An aspartate on a strand of the target, the nucleotidyltransferase domain protein from Tepidimonas, marks this binding site: its carboxylate meets the backbone at the start of the binder's second helix. Nearby, a target helix presents a leucine, a tyrosine and a phenylalanine. The binder is a 65-residue miniprotein that reaches this surface with two helices.

Target sequence: MLGAVLRYEVESMDRDDILDTLRRQRALLAERFGVRAIALFGSQARGDATPSSDIDLLVELDPAHRTLRNYFQLRDHLQQALGSPVDMSTPDALKPAIRHRVQSEAIYA

Starting binder sequence: MKVELKRPLTEKEIEELIEDIELLEALKKTYLEKYKENGGKPKGGAYTYMTIVSLFKELIKKLNQ

The two are predicted to dock like this:
Amino acid sequence: MLGAVLRYEVESMDRDDILDTLRRQRALLAERFGVRAIALFGSQARGDATPSSDIDLLVELDPAHRTLRNYFQLRDHLQQALGSPVDMSTPDALKPAIRHRVQSEAIYA
Amino acid sequence: MKVELKRPLTEKEIEELIEDIELLEALKKTYLEKYKENGGKPKGGAYTYMTIVSLFKELIKKLNQ
């Protein structure tokens, strides 16, 4: 047997850590990716996330940056900055049935 | 989803459209794999996939103007 590797789960970022990171990056997000507003929602915002939870983000993009390439680049940047999978929506892409709930949970950075 | 183009596109517009279609197909495949792995529940992709679809539809509308 080659031996056991001890693995420690790294403590995941909590809500305030996520929001602090997003707030520190506001200028970069606006200038590079056209982010007008960004908010945390879902289990991270409610405080019931687990270490395996995705980070749910609501982003508003200026019109010139509403492209697939910019969206992908933004999501990849945020995943690297936050160290967790990011599931990201714009307000208009939300299904009508959940839009009010998502927006009421949202905590803007 | 059906794409209908109502005017000739420039070579650059065609190249950009093809790239976006390829990204959508790859993302759809990845999303479906993650959906199955997560017991038929969204994880790590549902908002992303639906947003990318919405942005692609917006591009098609712009190209048809």
């Amino acid at each position: 047997m080659l031996g056991a590797v001890l693995r420690y789960e790294v403590e995941s970022m909590d809500r305030d850590d996520i929001l602090d990171t997003l707030r520190r990056q506001r200028a970069l997000l606006a200038e590079r990716f056209g982010v007008r507003a960004i908010a945390l929602f879902g289990s991270q915002a409610r405080g019931d996330a687990t270490p395996s939870s995705d980070i749910d983000l609501l982003v508003e993009l200026d019109p010139a940056h509403r492209t697939l390439r910019n969206y992908f680049q933004l999501r990849d940047h945020l995943q690297q900055a936050l160290g967790s999978p990011v599931d990201m929506s714009t307000p208009d892409a939300l299904k009508p049935a959940i839009r009010h709930r998502v927006q009421s949970e949202a905590i803007y950075a | 989803m059906k794409v209908e183009l109502k005017r000739p596109l420039t070579e650059k517009e065609i190249e950009e459209l093809i790239e976006d279609i390829e990204l959508l197909e790859a993302l759809k495949k990845t999303y479906l794999e993650k959906y199955k792995e997560n017991g038929g529940k969204p994880k790590g992709g549902a908002y992303t996939y639906m947003t990318i679809v919405s942005l692609f539809k917006e591009l098609i509308k712009k190209l048809n103007q």

All structures here are modeled, so every effect on binding is a prediction and not a measurement. Each variant is compared with the parent sequence, the best design up to that point. Edits are always to the binder, and target residues are labeled as such.

## Variant 1: L55A

L55, in the second helix, rests against target R66 and Y71. With alanine there, the variant is far inferior by the score, and no reliable bound arrangement emerges. The leucine probably supplies nonpolar contact that a methyl group is too short to make.

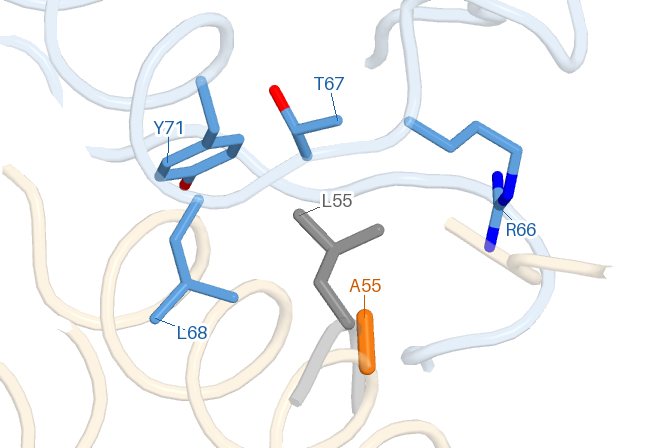
L55A overlaid on the parent's pose, with the old side chain gray, the new one orange, and target R66, T67, L68 and Y71 blue. These views use one predicted model apiece and draw its polar contacts as dashes; the description keeps to bonds found in a majority of the models.

## Variant 2: D20G

D20, in the first helix, lies against target L68. Replacing it with glycine leaves the score about level. G20 only grazes target L68, which loses binder L24 and gains binder L55 as a neighbor. The aspartate seems dispensable, but ties are not carried forward.

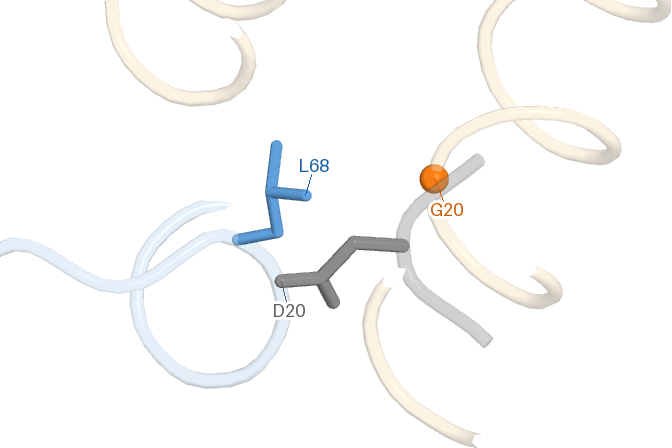
D20G beside target L68.

## Variant 3: L23F + Y47K

L23, in the first helix, touches target F72. Y47, early in the second, lies among target F41, D87, S89, L94 and I98, and its backbone hydrogen-bonds to target D87, the strand aspartate. The pair of edits is far inferior by the score. The binder cannot be placed with confidence. Burying a lysine among nonpolar groups may be costly, but either edit could be responsible.

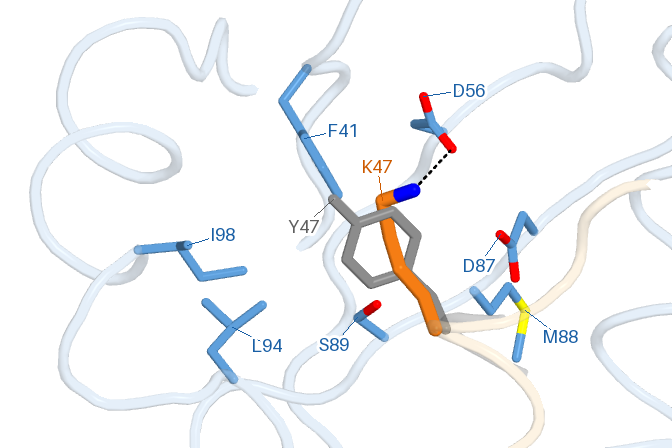
Y47K with target F41, D87, L94 and I98.

## Variant 4: Y47F

This edit removes only the hydroxyl from the ring lying against target F41, L94 and I98. By the score, the variant is comparable to the parent sequence. F47 retains the tyrosine's contacts and adds target D56, suggesting that the hydroxyl contributes little.

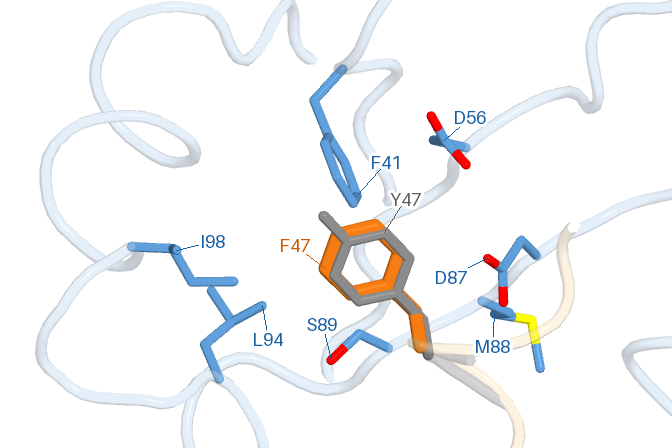
Y47F with target F41, D56, L94 and I98.

## Variant 5: Y47E

Glutamate now replaces the same tyrosine beside target F41 and D87. The result is inferior by the score, with no dependable model of the complex. A carboxylate probably suits neither the nonpolar surface nor the nearby negative charges of target D56 and D87.

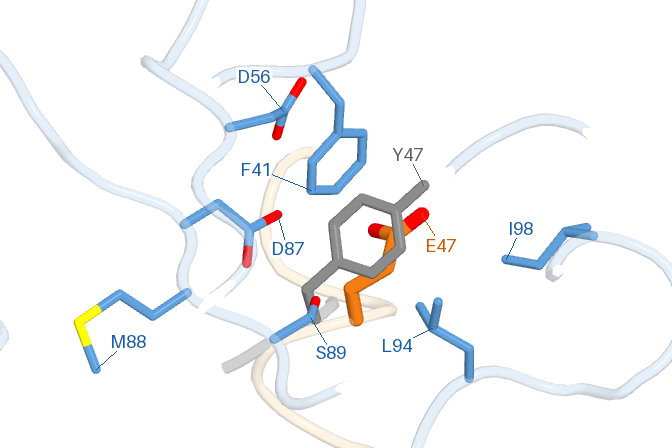
Y47E near target F41, D56 and D87.

## Variant 6: Y47L

Leucine takes the place of the ring that reaches target L94 and I98. The score is essentially unchanged. L47 loses those two contacts but touches target F41, D56, D87 and S89, and keeps its backbone hydrogen bond, although binder A46 and T48 lose some hydrogen bonding. An aromatic ring appears optional here.

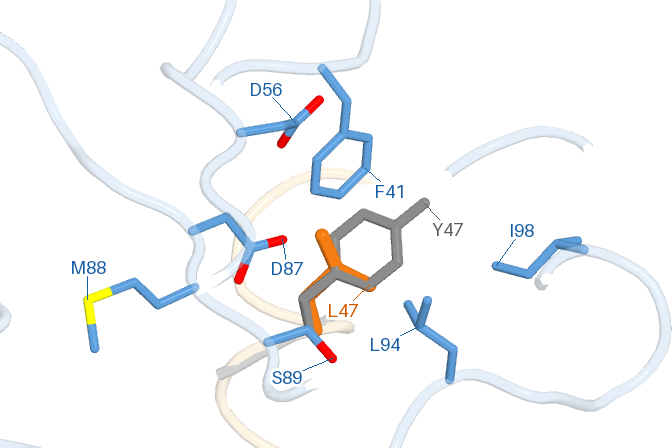
Y47L with target F41, D56, D87 and S89.

## Variant 7: G45N + T51L

Loop residue G45 brushes target D87. T51, in the second helix, sits against target Y71, T90 and A93 and hydrogen-bonds to target S89 and the target M88 backbone. Together, the edits prove far inferior by the score, and the binder's placement is uncertain. Leucine adds bulk and lacks threonine's hydroxyl, while asparagine may constrain the loop; their effects cannot be separated.

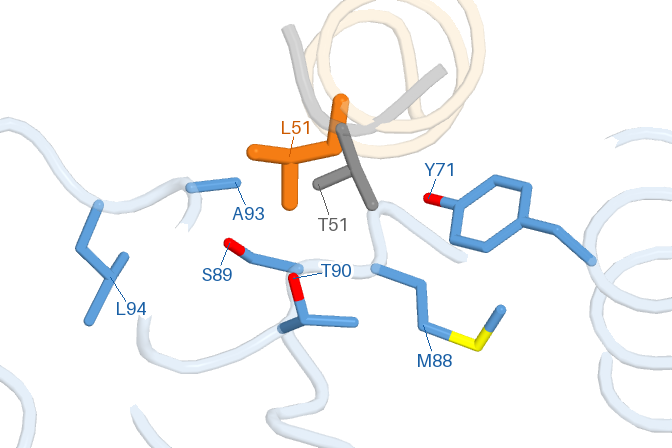
T51L overlaid on the parent's pose, with target Y71, M88, S89, T90 and A93.

## Variant 8: T48L

T48, in the second helix, hydrogen-bonds to target Y71, D87 and the backbone of target M88. Leucine at this position is inferior by the score. No convincing complex is predicted, plausibly because a larger side chain without a hydroxyl cannot join the polar network along the strand.

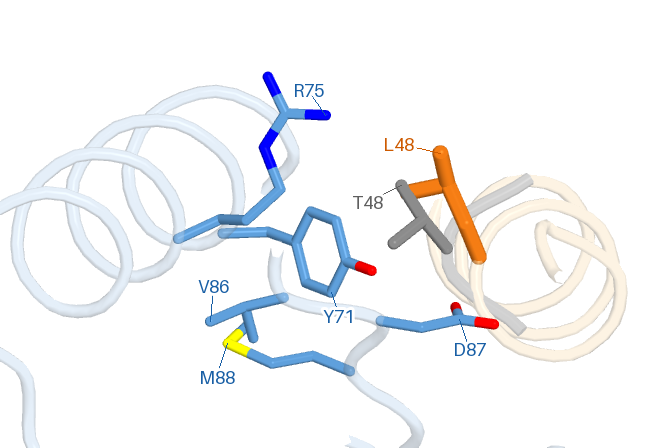
T48L with target Y71, D87 and M88.

## Variant 9: S54G

Glycine replaces S54, a second-helix residue that hydrogen-bonds to target D92. The variant scores on a par with the parent sequence. G54 makes no lasting contact, so the lost bond probably adds little, as is common when water can substitute for a partner.

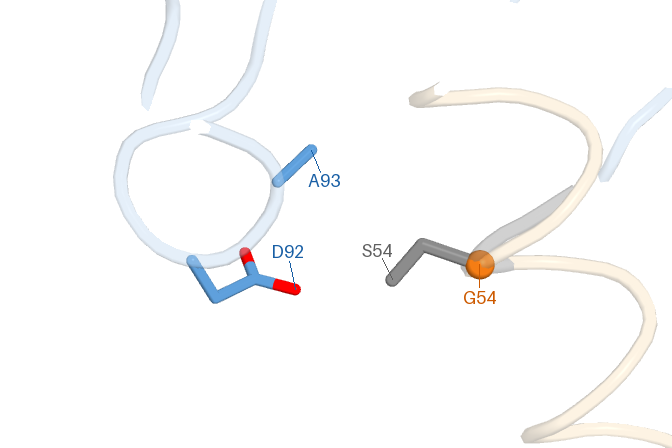
S54G near target D92 and A93.

## Variant 10: D20S

The aspartate against target L68 becomes serine. This is neither superior nor inferior by the score. S20 makes only glancing contact, and target L68 meets binder L23 and L55 in place of L24. As with glycine, removing the charge seems to cost little.

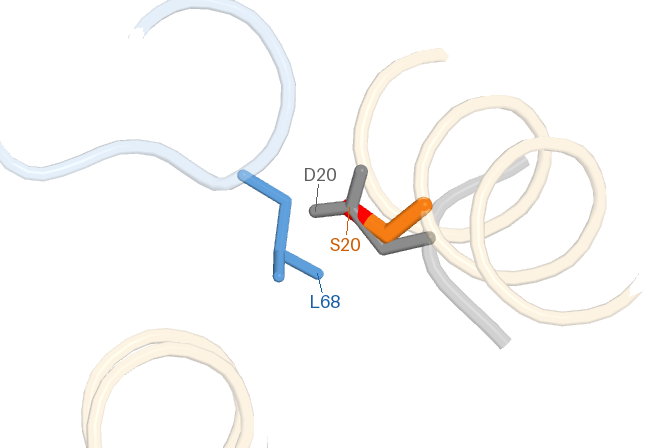
D20S beside target L68.

## Variant 11: K43N

K43, a loop residue that skims target S52, becomes asparagine. The score hardly moves. N43 has no persistent partner on the target, which suggests that this position carries little of the interface.

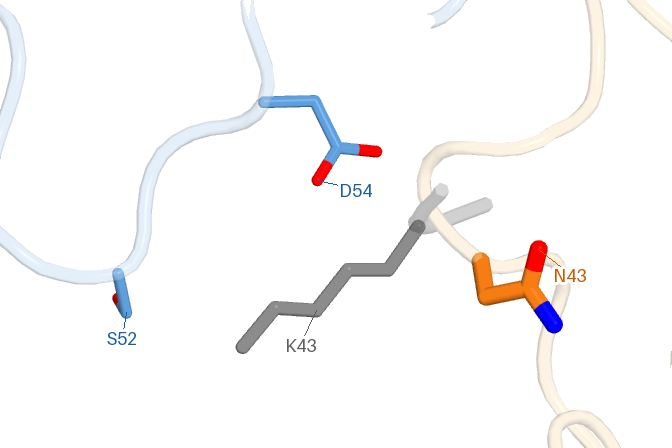
K43N near target S52 and D54.

## Variant 12: L23F + T48M

These edits replace the leucine touching target F72 and the threonine bonded to target Y71, D87 and M88. The combination is inferior by the score and yields no trustworthy pose. Loss of the threonine hydroxyl would agree with T48L, although L23F may also contribute.

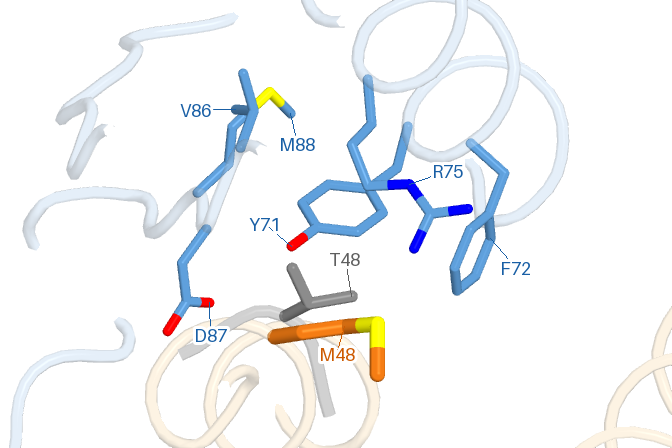
T48M with target Y71, F72, D87 and M88.

## Variant 13: L24Q + L55K

L24, in the first helix, contacts target L68, while L55 contacts target R66 and Y71. Making both polar leaves the variant far inferior by the score. Its bound position is unresolved. Lost nonpolar contact and a lysine near target R66 are plausible causes, but neither edit is isolated.

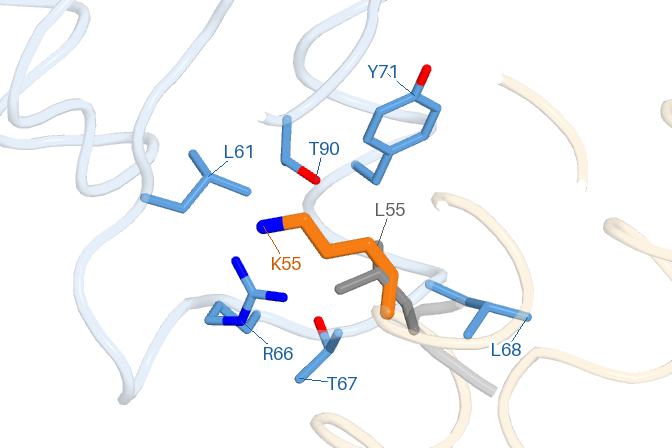
L55K overlaid on the parent's pose, with target R66, L68 and Y71.

## Variant 14: Y47N + I52F

Y47 spans target F41, L94 and I98, and I52, also in the second helix, touches target Y71. Editing both gives roughly the score of the parent sequence. N47 gives up those nonpolar contacts but adds a side-chain hydrogen bond to target D87. F52 spreads across target L68, Y71 and F72, while binder T48 loses target Y71. Gains may offset losses, so neither edit can be assumed neutral alone.

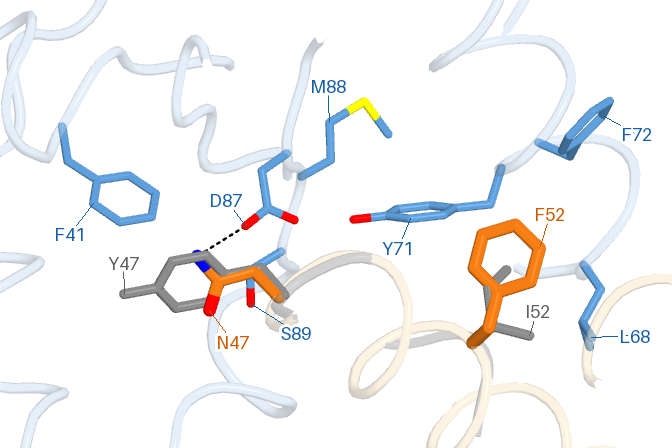
Y47N + I52F with target F41, L68, Y71, F72 and D87.

## Variant 15: A46S

A46, at the start of the second helix, hydrogen-bonds through its backbone to target D87. Serine is about equivalent by the score. The bond persists, as expected for an interaction that does not use the side chain.

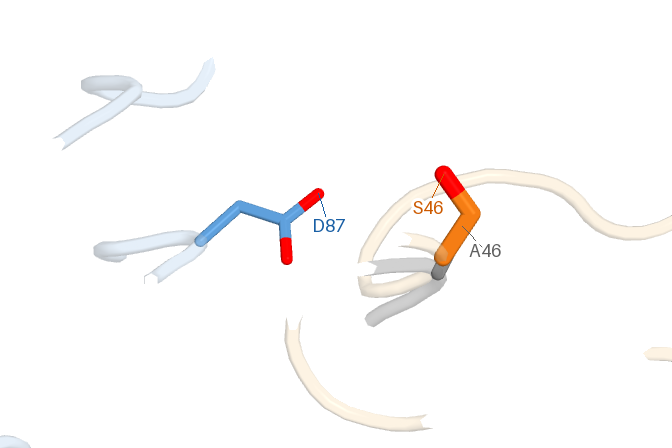
A46S beside target D87.

## Variant 16: L27A

The parent sequence is still the starting design, whose first-helix L27 leans on target F72. Shortening it to alanine is far superior by the score, and the edit is carried forward. A27 scarcely reaches target F72, binder L23 replaces L24 against target L68, and binder T48 loses a hydrogen bond to the target M88 backbone. These contacts do not explain so large a gain; perhaps the smaller residue lets the helix settle more comfortably over the ring.

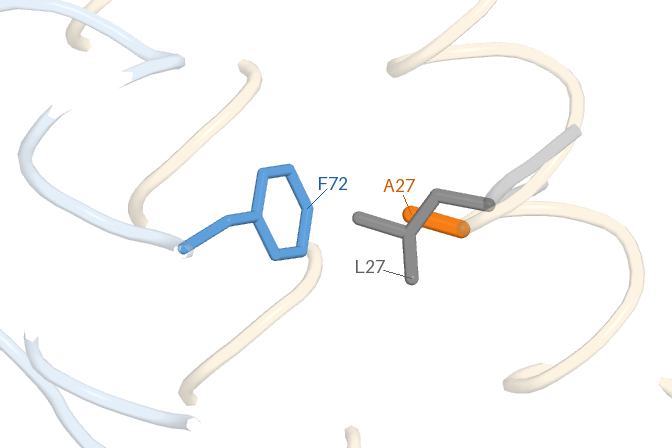
L27A beside target F72.

## Variant 17: L5I + D20S

L5 lies in a loop with no regular target contact, and D20 touches target L68. By the score, this pair is superior, so both edits join L27A in the parent sequence. I5 remains outside the interface, while S20 touches target L68, now joined by binder L55 and F56. Closer packing around that leucine may help. However, D20S alone was neutral in the starting design, so the gain could reflect L5I, the new background or their combination.

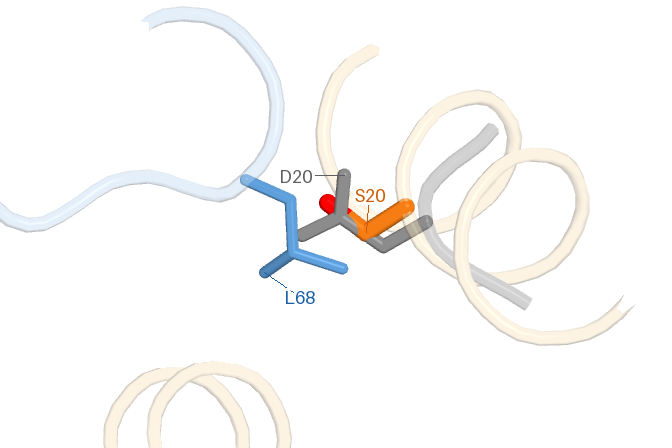
D20S with target L68.

## Variant 18: I52A

In the current parent sequence, I52 contacts target L68, Y71 and F72. The alanine variant is superior by the score and becomes the parent sequence. A52 touches only target F72, which binder A27 now also meets. Binder T48 loses target Y71, and binder T51 shifts a hydrogen bond from the backbone of target M88 to that of target T90. Less bulk may allow a closer fit, although phenylalanine was tolerated here alongside Y47N, so there is no strict size limit.

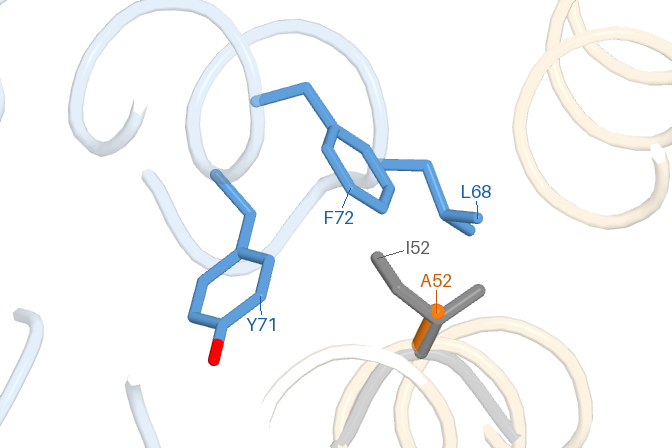
I52A with target L68, Y71 and F72.

## Variant 19: L55E

L55 now lies against target R66, L68 and Y71. Glutamate in its place is inferior by the score and is not kept. E55 still touches target L68 and forms a salt bridge with target R66, but binder E58 loses its own bridge to that arginine. E55 also loses target Y71 and sits near the like charge of target D92. The edit probably just exchanges one salt bridge for another while sacrificing nonpolar contact.

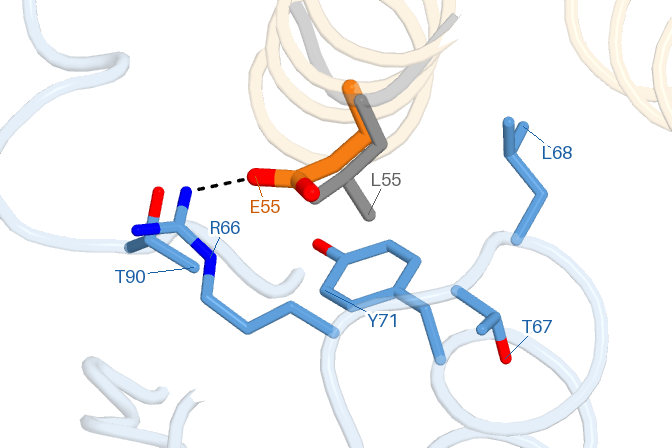
L55E with target R66, L68 and Y71.

## What the target wants from a binder

The best design is variant 18, which carries L5I + D20S + L27A + I52A. It is far superior to the start by the score, and its interface is predicted with confidence.

Final binder sequence: MKVEIKRPLTEKEIEELIESIELLEAAKKTYLEKYKENGGKPKGGAYTYMTAVSLFKELIKKLNQ

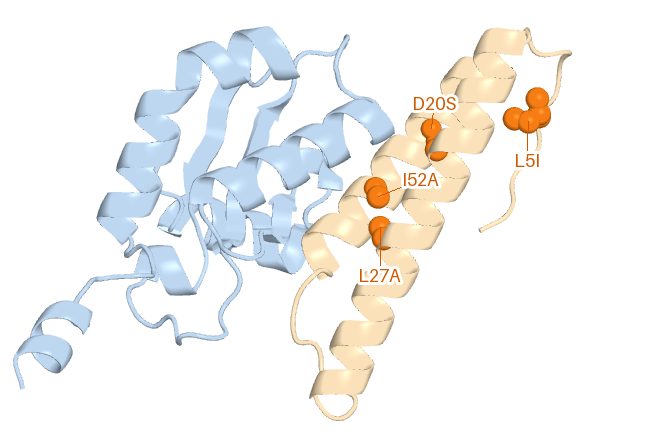
The final complex, with the target pale blue, the binder pale orange, and side chains that differ from the start as orange spheres.

The predictions favor a binder whose backbone, from G45 to T48, hydrogen-bonds to target D87. Along the same strand they favor small, hydroxyl-bearing threonines at binder positions 48 and 51, though the evidence for 51 comes from a paired edit. Position 47 suits an uncharged side chain, with tyrosine, phenylalanine and leucine faring alike. Position 55 favors leucine against target R66, L68 and Y71.

Around target F72, the models prefer alanine at binder positions 27 and 52, with binder L23 spanning target L68 and F72. Binder E19, K34 and E58 form modeled salt bridges with target R69, D54 and R66, respectively, but no edit tests those positions. Binder positions 20, 43, 46 and 54 tolerate the edits tried.

The predictions argue against charge at binder positions 47 and 55, alanine at 55, and large nonpolar replacements for the two threonines. They favor keeping the hydrogen bonds along the target's strand and the nonpolar contact at position 55, while leaving room for target F72.